The target was the dimerisation domain of a bacterial pyridine nucleotide-disulphide oxidoreductase family protein. The site on it was a largely hydrophobic stretch of beta strands, bordered by charged loops and the start of a helix.

Target sequence: MRYDFIPTAVFTDPSIGTVGYSEAQAREEFGEVAVYRSAFRPLKHTLSGSTERALVKLVVDTASDRVVGLHIVGQDAGEIVQGFAVAIKAGATKAVFDSTIGIHPTLAEEIVTLRNPVASPASALDI

The starting design was a 64-residue minibinder with three helices: MSRRRWRRLMRRARRLIEMIFDALERGDPPRVVRRLSHMTRRAYRRNGFHLNAPLIHGLFPDFD

Folding the sequences together gives this model.
Amino acid sequence: MRYDFIPTAVFTDPSIGTVGYSEAQAREEFGEVAVYRSAFRPLKHTLSGSTERALVKLVVDTASDRVVGLHIVGQDAGEIVQGFAVAIKAGATKAVFDSTIGIHPTLAEEIVTLRNPVASPASALDI
Amino acid sequence: MSRRRWRRLMRRARRLIEMIFDALERGDPPRVVRRLSHMTRRAYRRNGFHLNAPLIHGLFPDFD
Repeated sequence: MRYDFIPTAVFTDPSIGTVGYSEAQAREEFGEVAVYRSAFRPLKHTLSGSTERALVKLVVDTASDRVVGLHIVGQDAGEIVQGFAVAIKAGATKAVFDSTIGIHPTLAEEIVTLRNPVASPASALDI
Repeated sequence: MSRRRWRRLMRRARRLIEMIFDALERGDPPRVVRRLSHMTRRAYRRNGFHLNAPLIHGLFPDFD
């Protein structure tokens, strides 16, 4: 089966996990996309005094509302992306992500709490 | 890979990734983020890790 939703992880520190399309690939495949991105300090790290940040990014095909990409930098990125890969392969929409209650405190709860897309360089209204 | 070499890679990678996050937060020109992303990929490659283009582009804004 040749799906673009094969999850991949690099088990480094920080760990990196990814599934689905990059922004560029999604724009080529689907046209207009919405990108949701957050770089943040996980709550566990603030309790330990760590300043290390994590990043989560969603790529959404605006026509279908499907989440077509998920990219993570942070602790347990591989484990987190493995779980979400099933939902993404099944065609989960951004609306489904938004309606999912996050487990607090987890790094992964950030994935279901992103609400405002970032401005794309290619889609910016004004310079 | 030796423990010392692995630790050196991880420190460099963490520094570069934090610089990318800072550049994104500041709104730096796309060329700055792209340069930092290339440096990160090169650091991983020199230590036997291949971060192919989809992985790197998936994590950072596409400025190409």

Each trial applied two swaps, chosen by a script, to the parent sequence, meaning the best design up to that point. All structures and outcomes came from comparing computer predictions, and none was measured.

## Trial 1: Arg14Asn and Phe63Trp

Arg14, in the binder's first helix, formed salt bridges with target Asp13 and Glu52 and lay against Pro14. Phe63, near the binder's C-terminus, had no consistent partner.

The variant ranked lower and could not be placed reliably on the target. Losing the salt bridges was a plausible cause, though the bulkier tryptophan may have contributed.

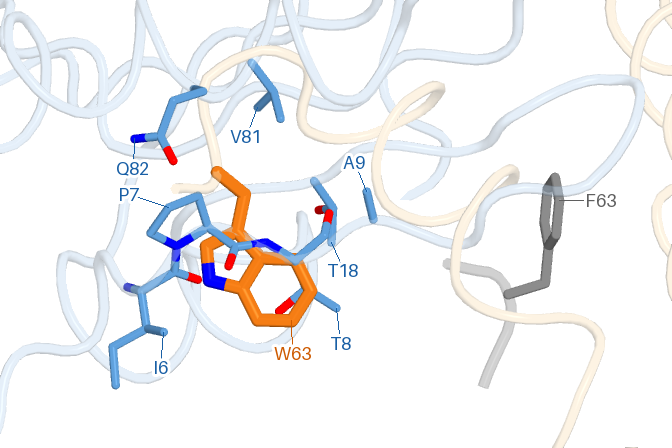
Phe63Trp laid onto the parent's pose near target Ile6, Thr8 and Val81, with the old side chain gray, the new one orange and target residues blue. Here and below, any dashes link polar atoms that lie close in one sampled model; the text follows the consensus of the predictions, so the two can differ.

## Trial 2: Phe21Leu and Leu59Val

Binder Phe21 nestled among target Ala39, Arg53, Ala54, Leu55 and Val73. Leu59, in the binder's third helix, touched target Ile16 and Val73.

Together the swaps were predicted to diminish binding, and no dependable complex emerged. Both side chains stayed hydrophobic but shrank, so they may have covered the strands less well.

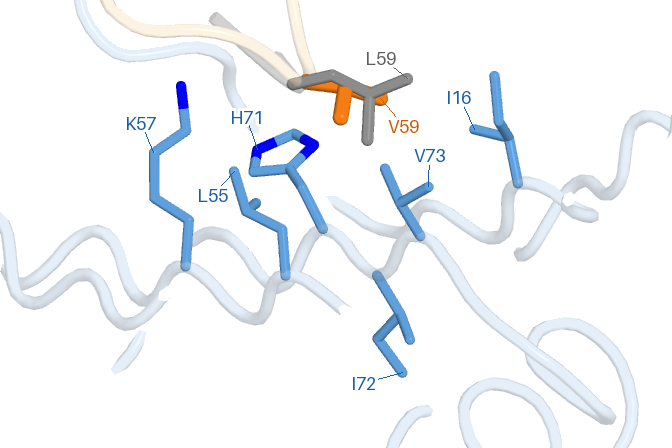
Leu59Val beside target Ile16, His71 and Val73.

## Trial 3: Leu55Tyr and Asp62Val

The binder's Leu55 rested on target Ile16 and Thr18, while its Asp62 touched target Ala24 and hydrogen-bonded to that residue's backbone.

Predicted affinity was about the same, so the parent sequence stayed. In a shifted pose, Tyr55 met target Ile6, and Val62 met target Leu55, His71 and Val73. Binder Pro61 took over Gly58's backbone bond to target Lys57. Gains and losses apparently balanced.

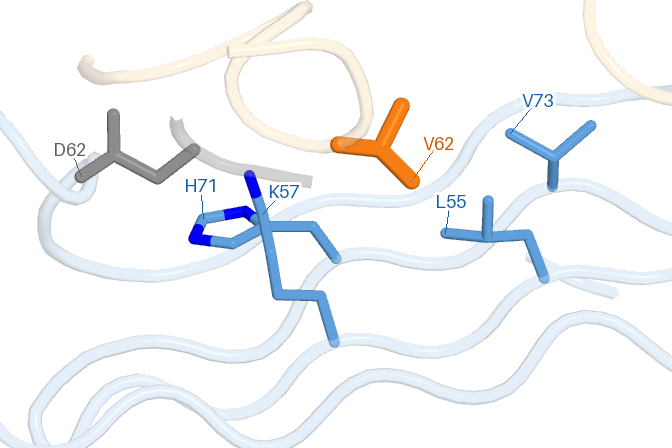
Asp62Val near target Leu55, His71 and Val73, with the old binder laid onto the new pose.

## Trial 4: Arg14Trp and Leu59Tyr

Aromatic rings replaced binder Arg14, the partner of target Asp13 and Glu52, and binder Leu59, which leaned on target Ile16 and Val73.

This design underperformed in silico, and its position was uncertain. Tryptophan cannot supply arginine's positive charge, a likely handicap beside two acids, but the tyrosine's effect could not be separated.

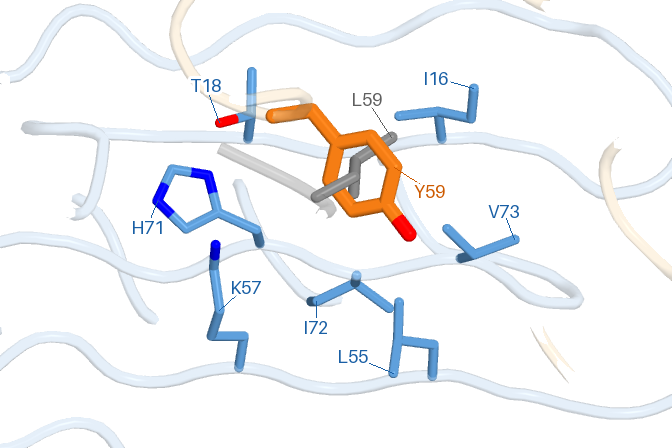
Leu59Tyr among target Ile16, Thr18, His71 and Val73.

## Trial 5: Met10His and Tyr44Ser

Binder Met10 lay against target Thr12 and Asp13. Tyr44, in the binder's second helix, hydrogen-bonded to target Thr12 and touched both it and Ile16.

The result was a poorer predicted binder with no clear docking arrangement. Both swaps altered the cover over target Thr12, and serine was probably too short to stand in for tyrosine.

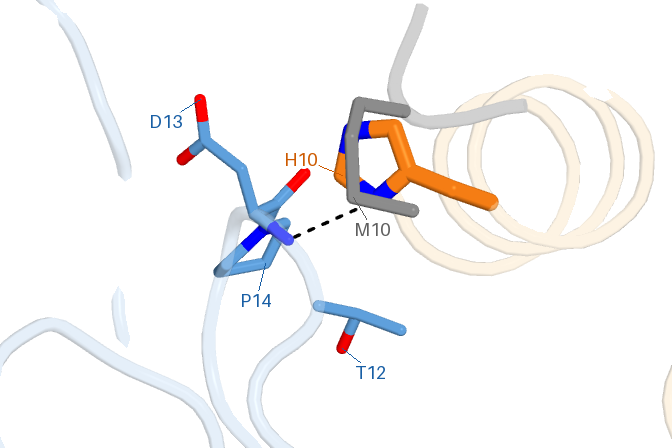
Met10His next to target Thr12, Asp13 and Pro14.

## Trial 6: Phe21Tyr and Pro61Glu

One swap added a hydroxyl to binder Phe21, seated by target Ala39, Leu55 and Val73. The other replaced binder Pro61, which only grazed target Glu23 and Arg37.

The pair ranked lower, without a trustworthy pose. Burying a hydroxyl among nonpolar groups can be costly, although this trial alone could not assign the loss to either swap.

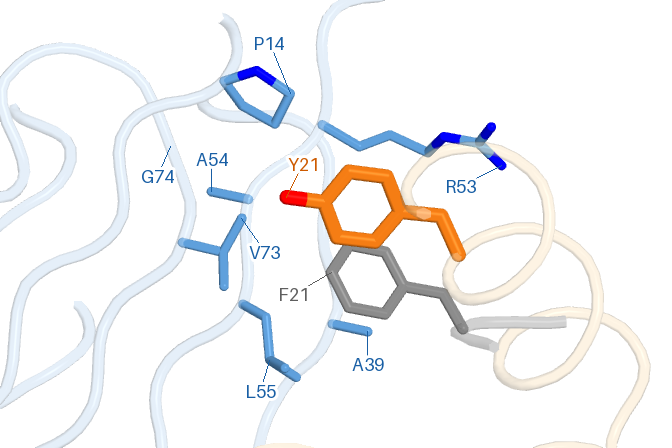
Phe21Tyr surrounded by target Ala39, Arg53, Leu55 and Val73.

## Trial 7: Met10Thr and Phe21Gln

Two residues of the binder's first helix became polar: Met10, which contacted target Thr12 and Asp13, and Phe21, which covered the patch around target Leu55.

Predicted affinity was lower, and the binder's placement was unresolved. Giving up nonpolar surface at one or both positions was a likely reason.

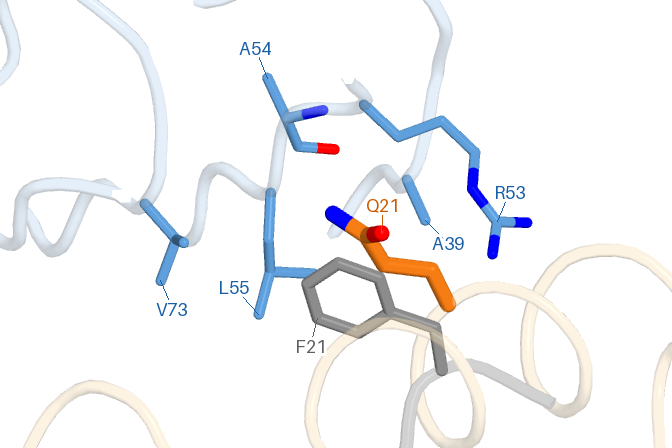
Phe21Gln facing target Ala39, Ala54, Leu55 and Val73.

## Trial 8: Leu55Pro and Gly58Gln

Binder Leu55 sat against target Ile16 and Thr18, and binder Gly58 made a backbone hydrogen bond to target Lys57.

The variant ranked about level and was not kept. Pro55 held no lasting contact, while Gln58 retained the backbone bond and added a hydrogen bond to target Ser22, perhaps offsetting the lost packing.

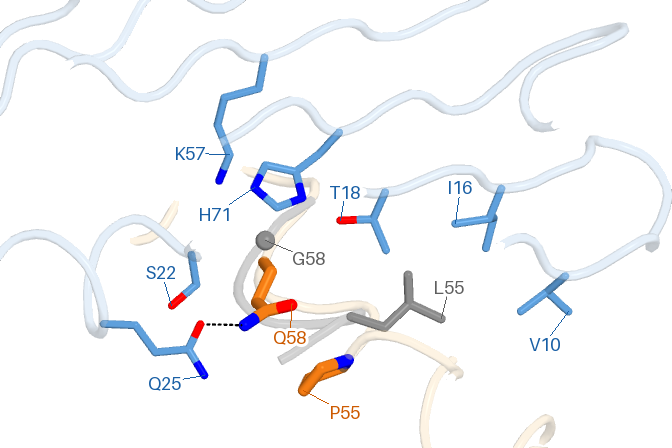
Gly58Gln and Leu55Pro with target Ile16, Thr18, Ser22 and Lys57.

## Trial 9: Glu18Tyr and Leu59Ala

Binder Glu18 held target Arg53 through a salt bridge and hydrogen bonds involving both backbones. Binder Leu59 touched target Ile16 and Val73.

Predicted binding was essentially unchanged, and the parent sequence remained. As the binder moved, Tyr18 hydrogen-bonded to target Glu52 and the Ala59 backbone to target Thr18. Binder Pro61 settled onto target Ile16 and His71, possibly substituting for the missing leucine.

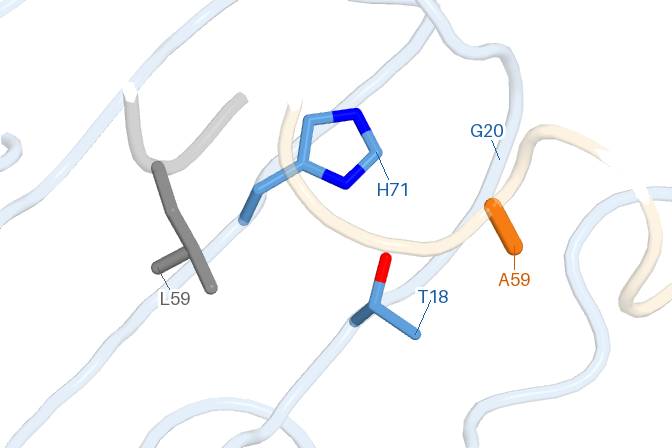
Leu59Ala near target Thr18, Gly20 and His71, with the old binder overlaid on the new pose.

## Trial 10: Trp6Arg and Leu51Lys

Positively charged residues replaced two of the binder's hydrophobic ones: Trp6, which touched target Thr12, and Leu51, which touched target Val10.

This design outperformed the parent sequence in silico, and both swaps were carried forward. Neither new side chain engaged the target consistently. The pose shifted and binder Glu25 gained packing against target Arg53, but the contacts did not clearly explain the improvement.

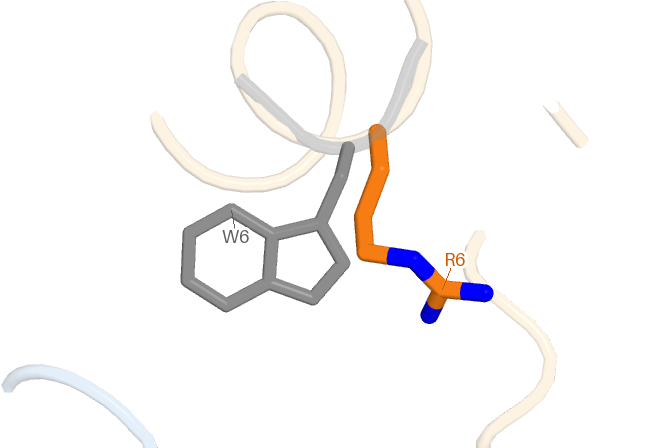
Trp6Arg, with the old binder laid onto the new pose and no target residue close enough to draw.

## Trial 11: Phe21His and Asp62Leu

In the new parent sequence, Phe21 still occupied the patch around target Leu55. Binder Asp62 touched target Glu23 and Ala24, bonding to the latter's backbone.

The swaps lowered predicted affinity and left no convincing pose. Histidine is smaller and more polar than phenylalanine, and may have suited the patch poorly. Leucine also could not reproduce aspartate's side-chain hydrogen bond.

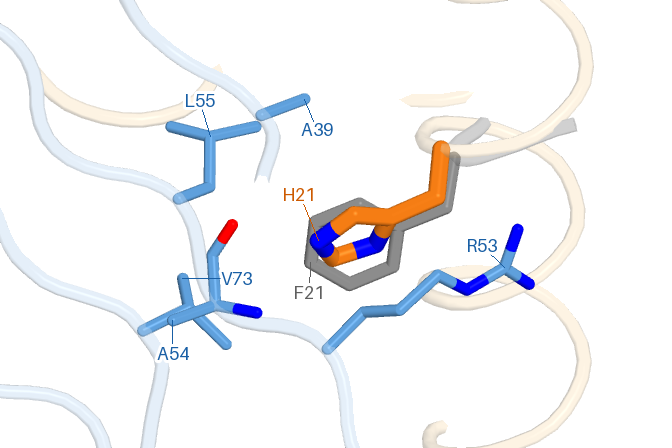
Phe21His among target Ala39, Arg53, Leu55 and Val73.

## Trial 12: Met10Ser and Gly58Asn

Binder Met10 rested on target Thr12, and the backbone of binder Gly58 bonded to target Lys57.

The variant was a poorer predicted binder. Asn58 kept that bond and reached target Ser22 and His71, but Ser10 merely brushed target Thr12 and Asp13, and binder Phe49 lost target Val10. Thinner packing around this loop probably outweighed the additions.

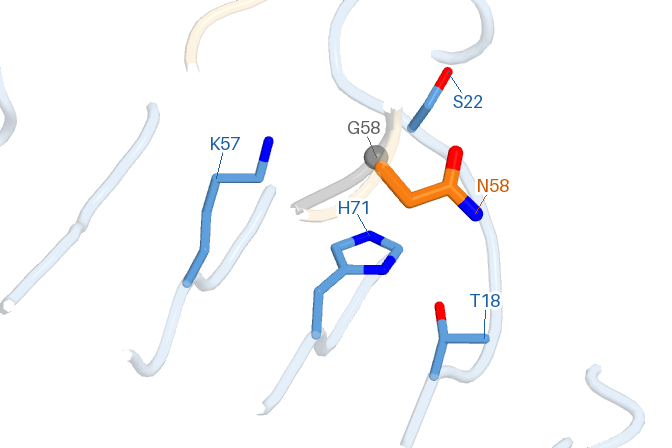
Gly58Asn beside target Ser22, Lys57 and His71.

## Trial 13: Glu25Trp and Tyr44Ile

Binder Glu25 formed salt bridges with target Arg41 and Arg53. Binder Tyr44 covered target Val10, Thr12 and Ile16, hydrogen-bonding to the threonine.

This design ranked far lower, and its bound geometry was unreliable. Removing both a complementary charge and a hydrogen-bonding ring may have loosened separate parts of the interface at once.

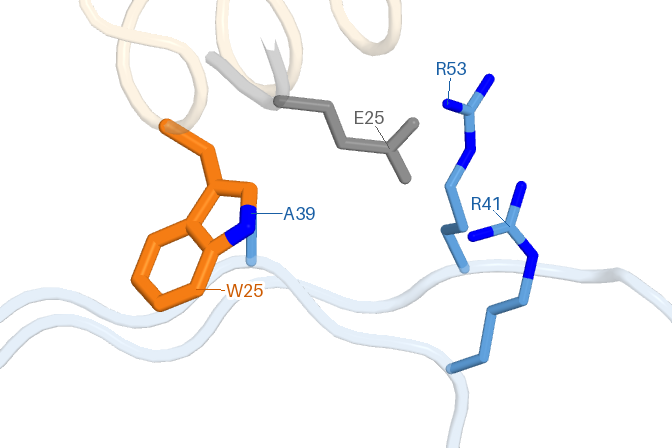
Glu25Trp laid onto the parent's pose near target Ala39, Arg41 and Arg53.

## Trial 14: Pro54Met and Pro61Glu

Both prolines in the binder's third helix were replaced. Pro54 had no regular partner, and Pro61 lay against target Arg37.

The pair was predicted to boost binding greatly, and the variant became the parent sequence. Met54 made no persistent contact, while Glu61 hydrogen-bonded to target Ser22 and touched Ala24. In the shifted pose, binder Lys51 gained a hydrogen bond to target Thr8, and binder Glu18 one to the backbone of target Arg53. The binder gave up Glu25's bridge to target Arg41 and Tyr44's bond to target Thr12.

Proline restricts the backbone and lacks an amide hydrogen, so its removal may have let the helix settle better. Neither swap was tested alone. Pro61Glu had also appeared in trial 6, which suggested that its value depended on the rest of the sequence.

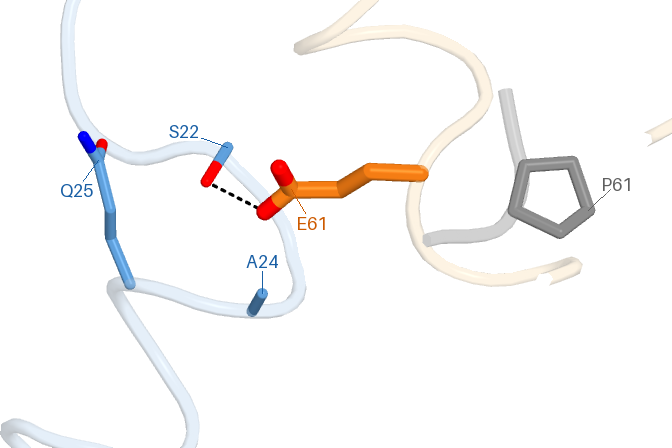
Pro61Glu near target Ser22, Ala24 and Gln25, with the old binder laid onto the new pose.

## Trial 15: Glu18Gln and Lys51Leu

Binder Glu18 paired with target Arg53. Binder Lys51 now touched target Thr8 and Val10, hydrogen-bonding to Thr8 and the Ala9 backbone.

The design underperformed in silico. Gln18 still hydrogen-bonded to target Arg53 but lacked the salt bridge, and Leu51 kept only the packing. Lost polar interactions at either position could explain the decline.

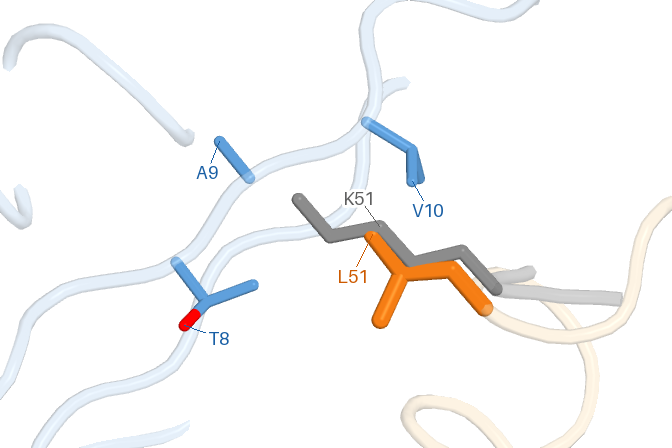
Lys51Leu alongside target Thr8, Ala9 and Val10.

## Trial 16: Arg14Gly and Asn52Trp

Binder Arg14 bridged target Asp13 and Glu52, while binder Asn52 touched target Val10 and hydrogen-bonded to Thr12.

Predicted affinity was much lower. The pose moved, Gly14 scarcely reached the target, and Trp52 touched target Val10 without the hydrogen bond. As with earlier Arg14 swaps, the missing charge was a likely factor, and glycine may also have destabilised the helix.

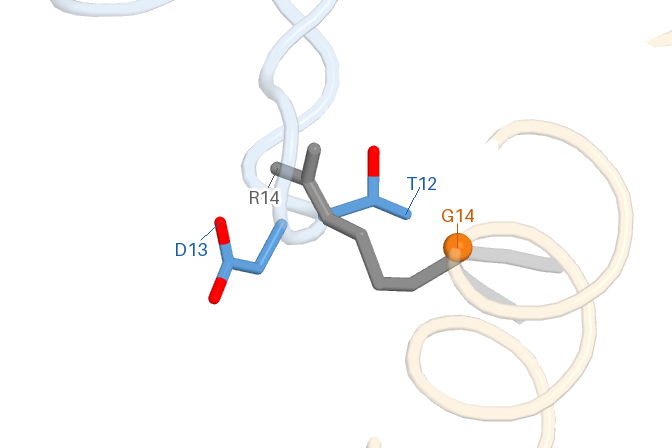
Arg14Gly near target Thr12 and Asp13, with the old binder overlaid on the new pose.

## Trial 17: Glu18Met and Leu59Phe

Binder Glu18 made its salt bridge and hydrogen bonds with target Arg53. Binder Leu59 now touched target His71 and made a backbone bond to Lys57.

This was a far poorer predicted binder. Met18 retained only its backbone bond. Phe59 spread over target Leu55 to Lys57 and His71 to Val73, while binder Phe21 lost touch with target Val73. The larger ring may have competed with Phe21, compounding the loss of charge pairing.

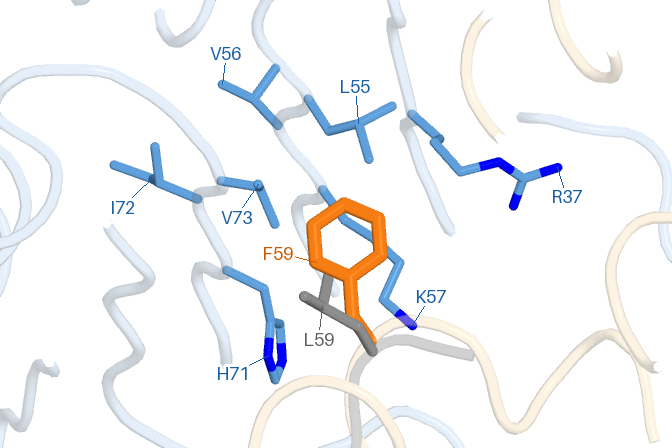
Leu59Phe against target Leu55, Lys57, His71 and Val73.

## Trial 18: Phe21Gln and Glu61Ile

Binder Phe21 filled the patch around target Leu55 and Val73, and binder Glu61 bonded to target Ser22 and touched Ala24.

The variant ranked far lower. Gln21 touched target Ala39 and Arg53 and bonded to the Ala54 backbone, but no longer reached Leu55 or Val73. Ile61 found no stable partner, and binder Glu18 and Glu25 lost their bridges to target Arg53. The disruption apparently spread beyond the swapped positions.

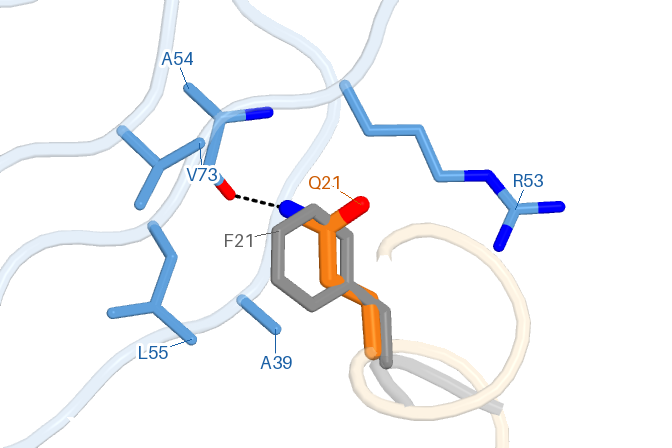
Phe21Gln with target Ala39, Arg53, Ala54, Leu55 and Val73.

## What the target wants from a binder

The best design came from trial 14. It carried Trp6Arg, Leu51Lys, Pro54Met and Pro61Glu, and ranked far higher than the start.

Final sequence: MSRRRRRRLMRRARRLIEMIFDALERGDPPRVVRRLSHMTRRAYRRNGFHKNAMLIHGLFEDFD

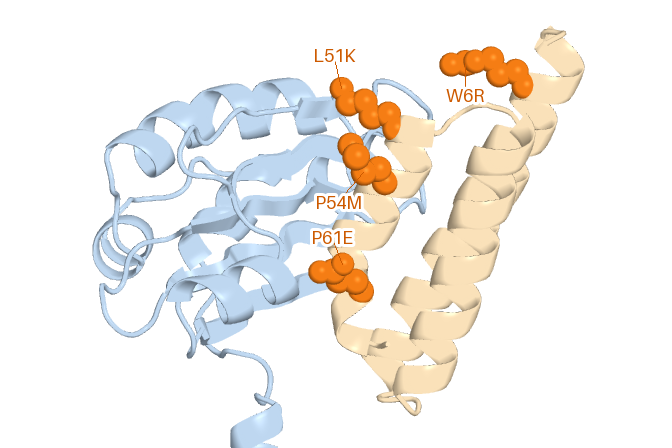
The final complex, with the target pale blue, the binder pale orange and side chains that differ from the start as orange spheres.

On the binder's first helix, the predictions favored phenylalanine at position 21, seated on target Ala39, Leu55 and Val73, with complementary charges around it. Binder Arg14 faced target Asp13 and Glu52, and acids at binder positions 18, 22 and 25 faced target Arg53. Keeping binder Met10 against target Thr12 also appeared useful, as did keeping Tyr44 in the earlier poses.

On the third helix, they favored replacing the prolines and combining hydrophobic packing with hydrogen bonds. Binder Leu55, Ile56, Leu59 and Phe60 covered the target's strands, while Lys51, Asn52 and Glu61 bonded to target Thr8, Thr12 and Ser22, respectively.

Because swaps came in pairs, these preferences remained inferences. Still, every design that replaced binder Met10, Arg14, Phe21 or Tyr44 ranked lower, as did both with an aromatic ring at position 59. Losing Glu18 was tolerated once, in the starting design, but not in either variant of the final one. Overall, the predictions favored preserving the phenylalanine and its neighbouring charge pairs over trading them for extra contacts elsewhere.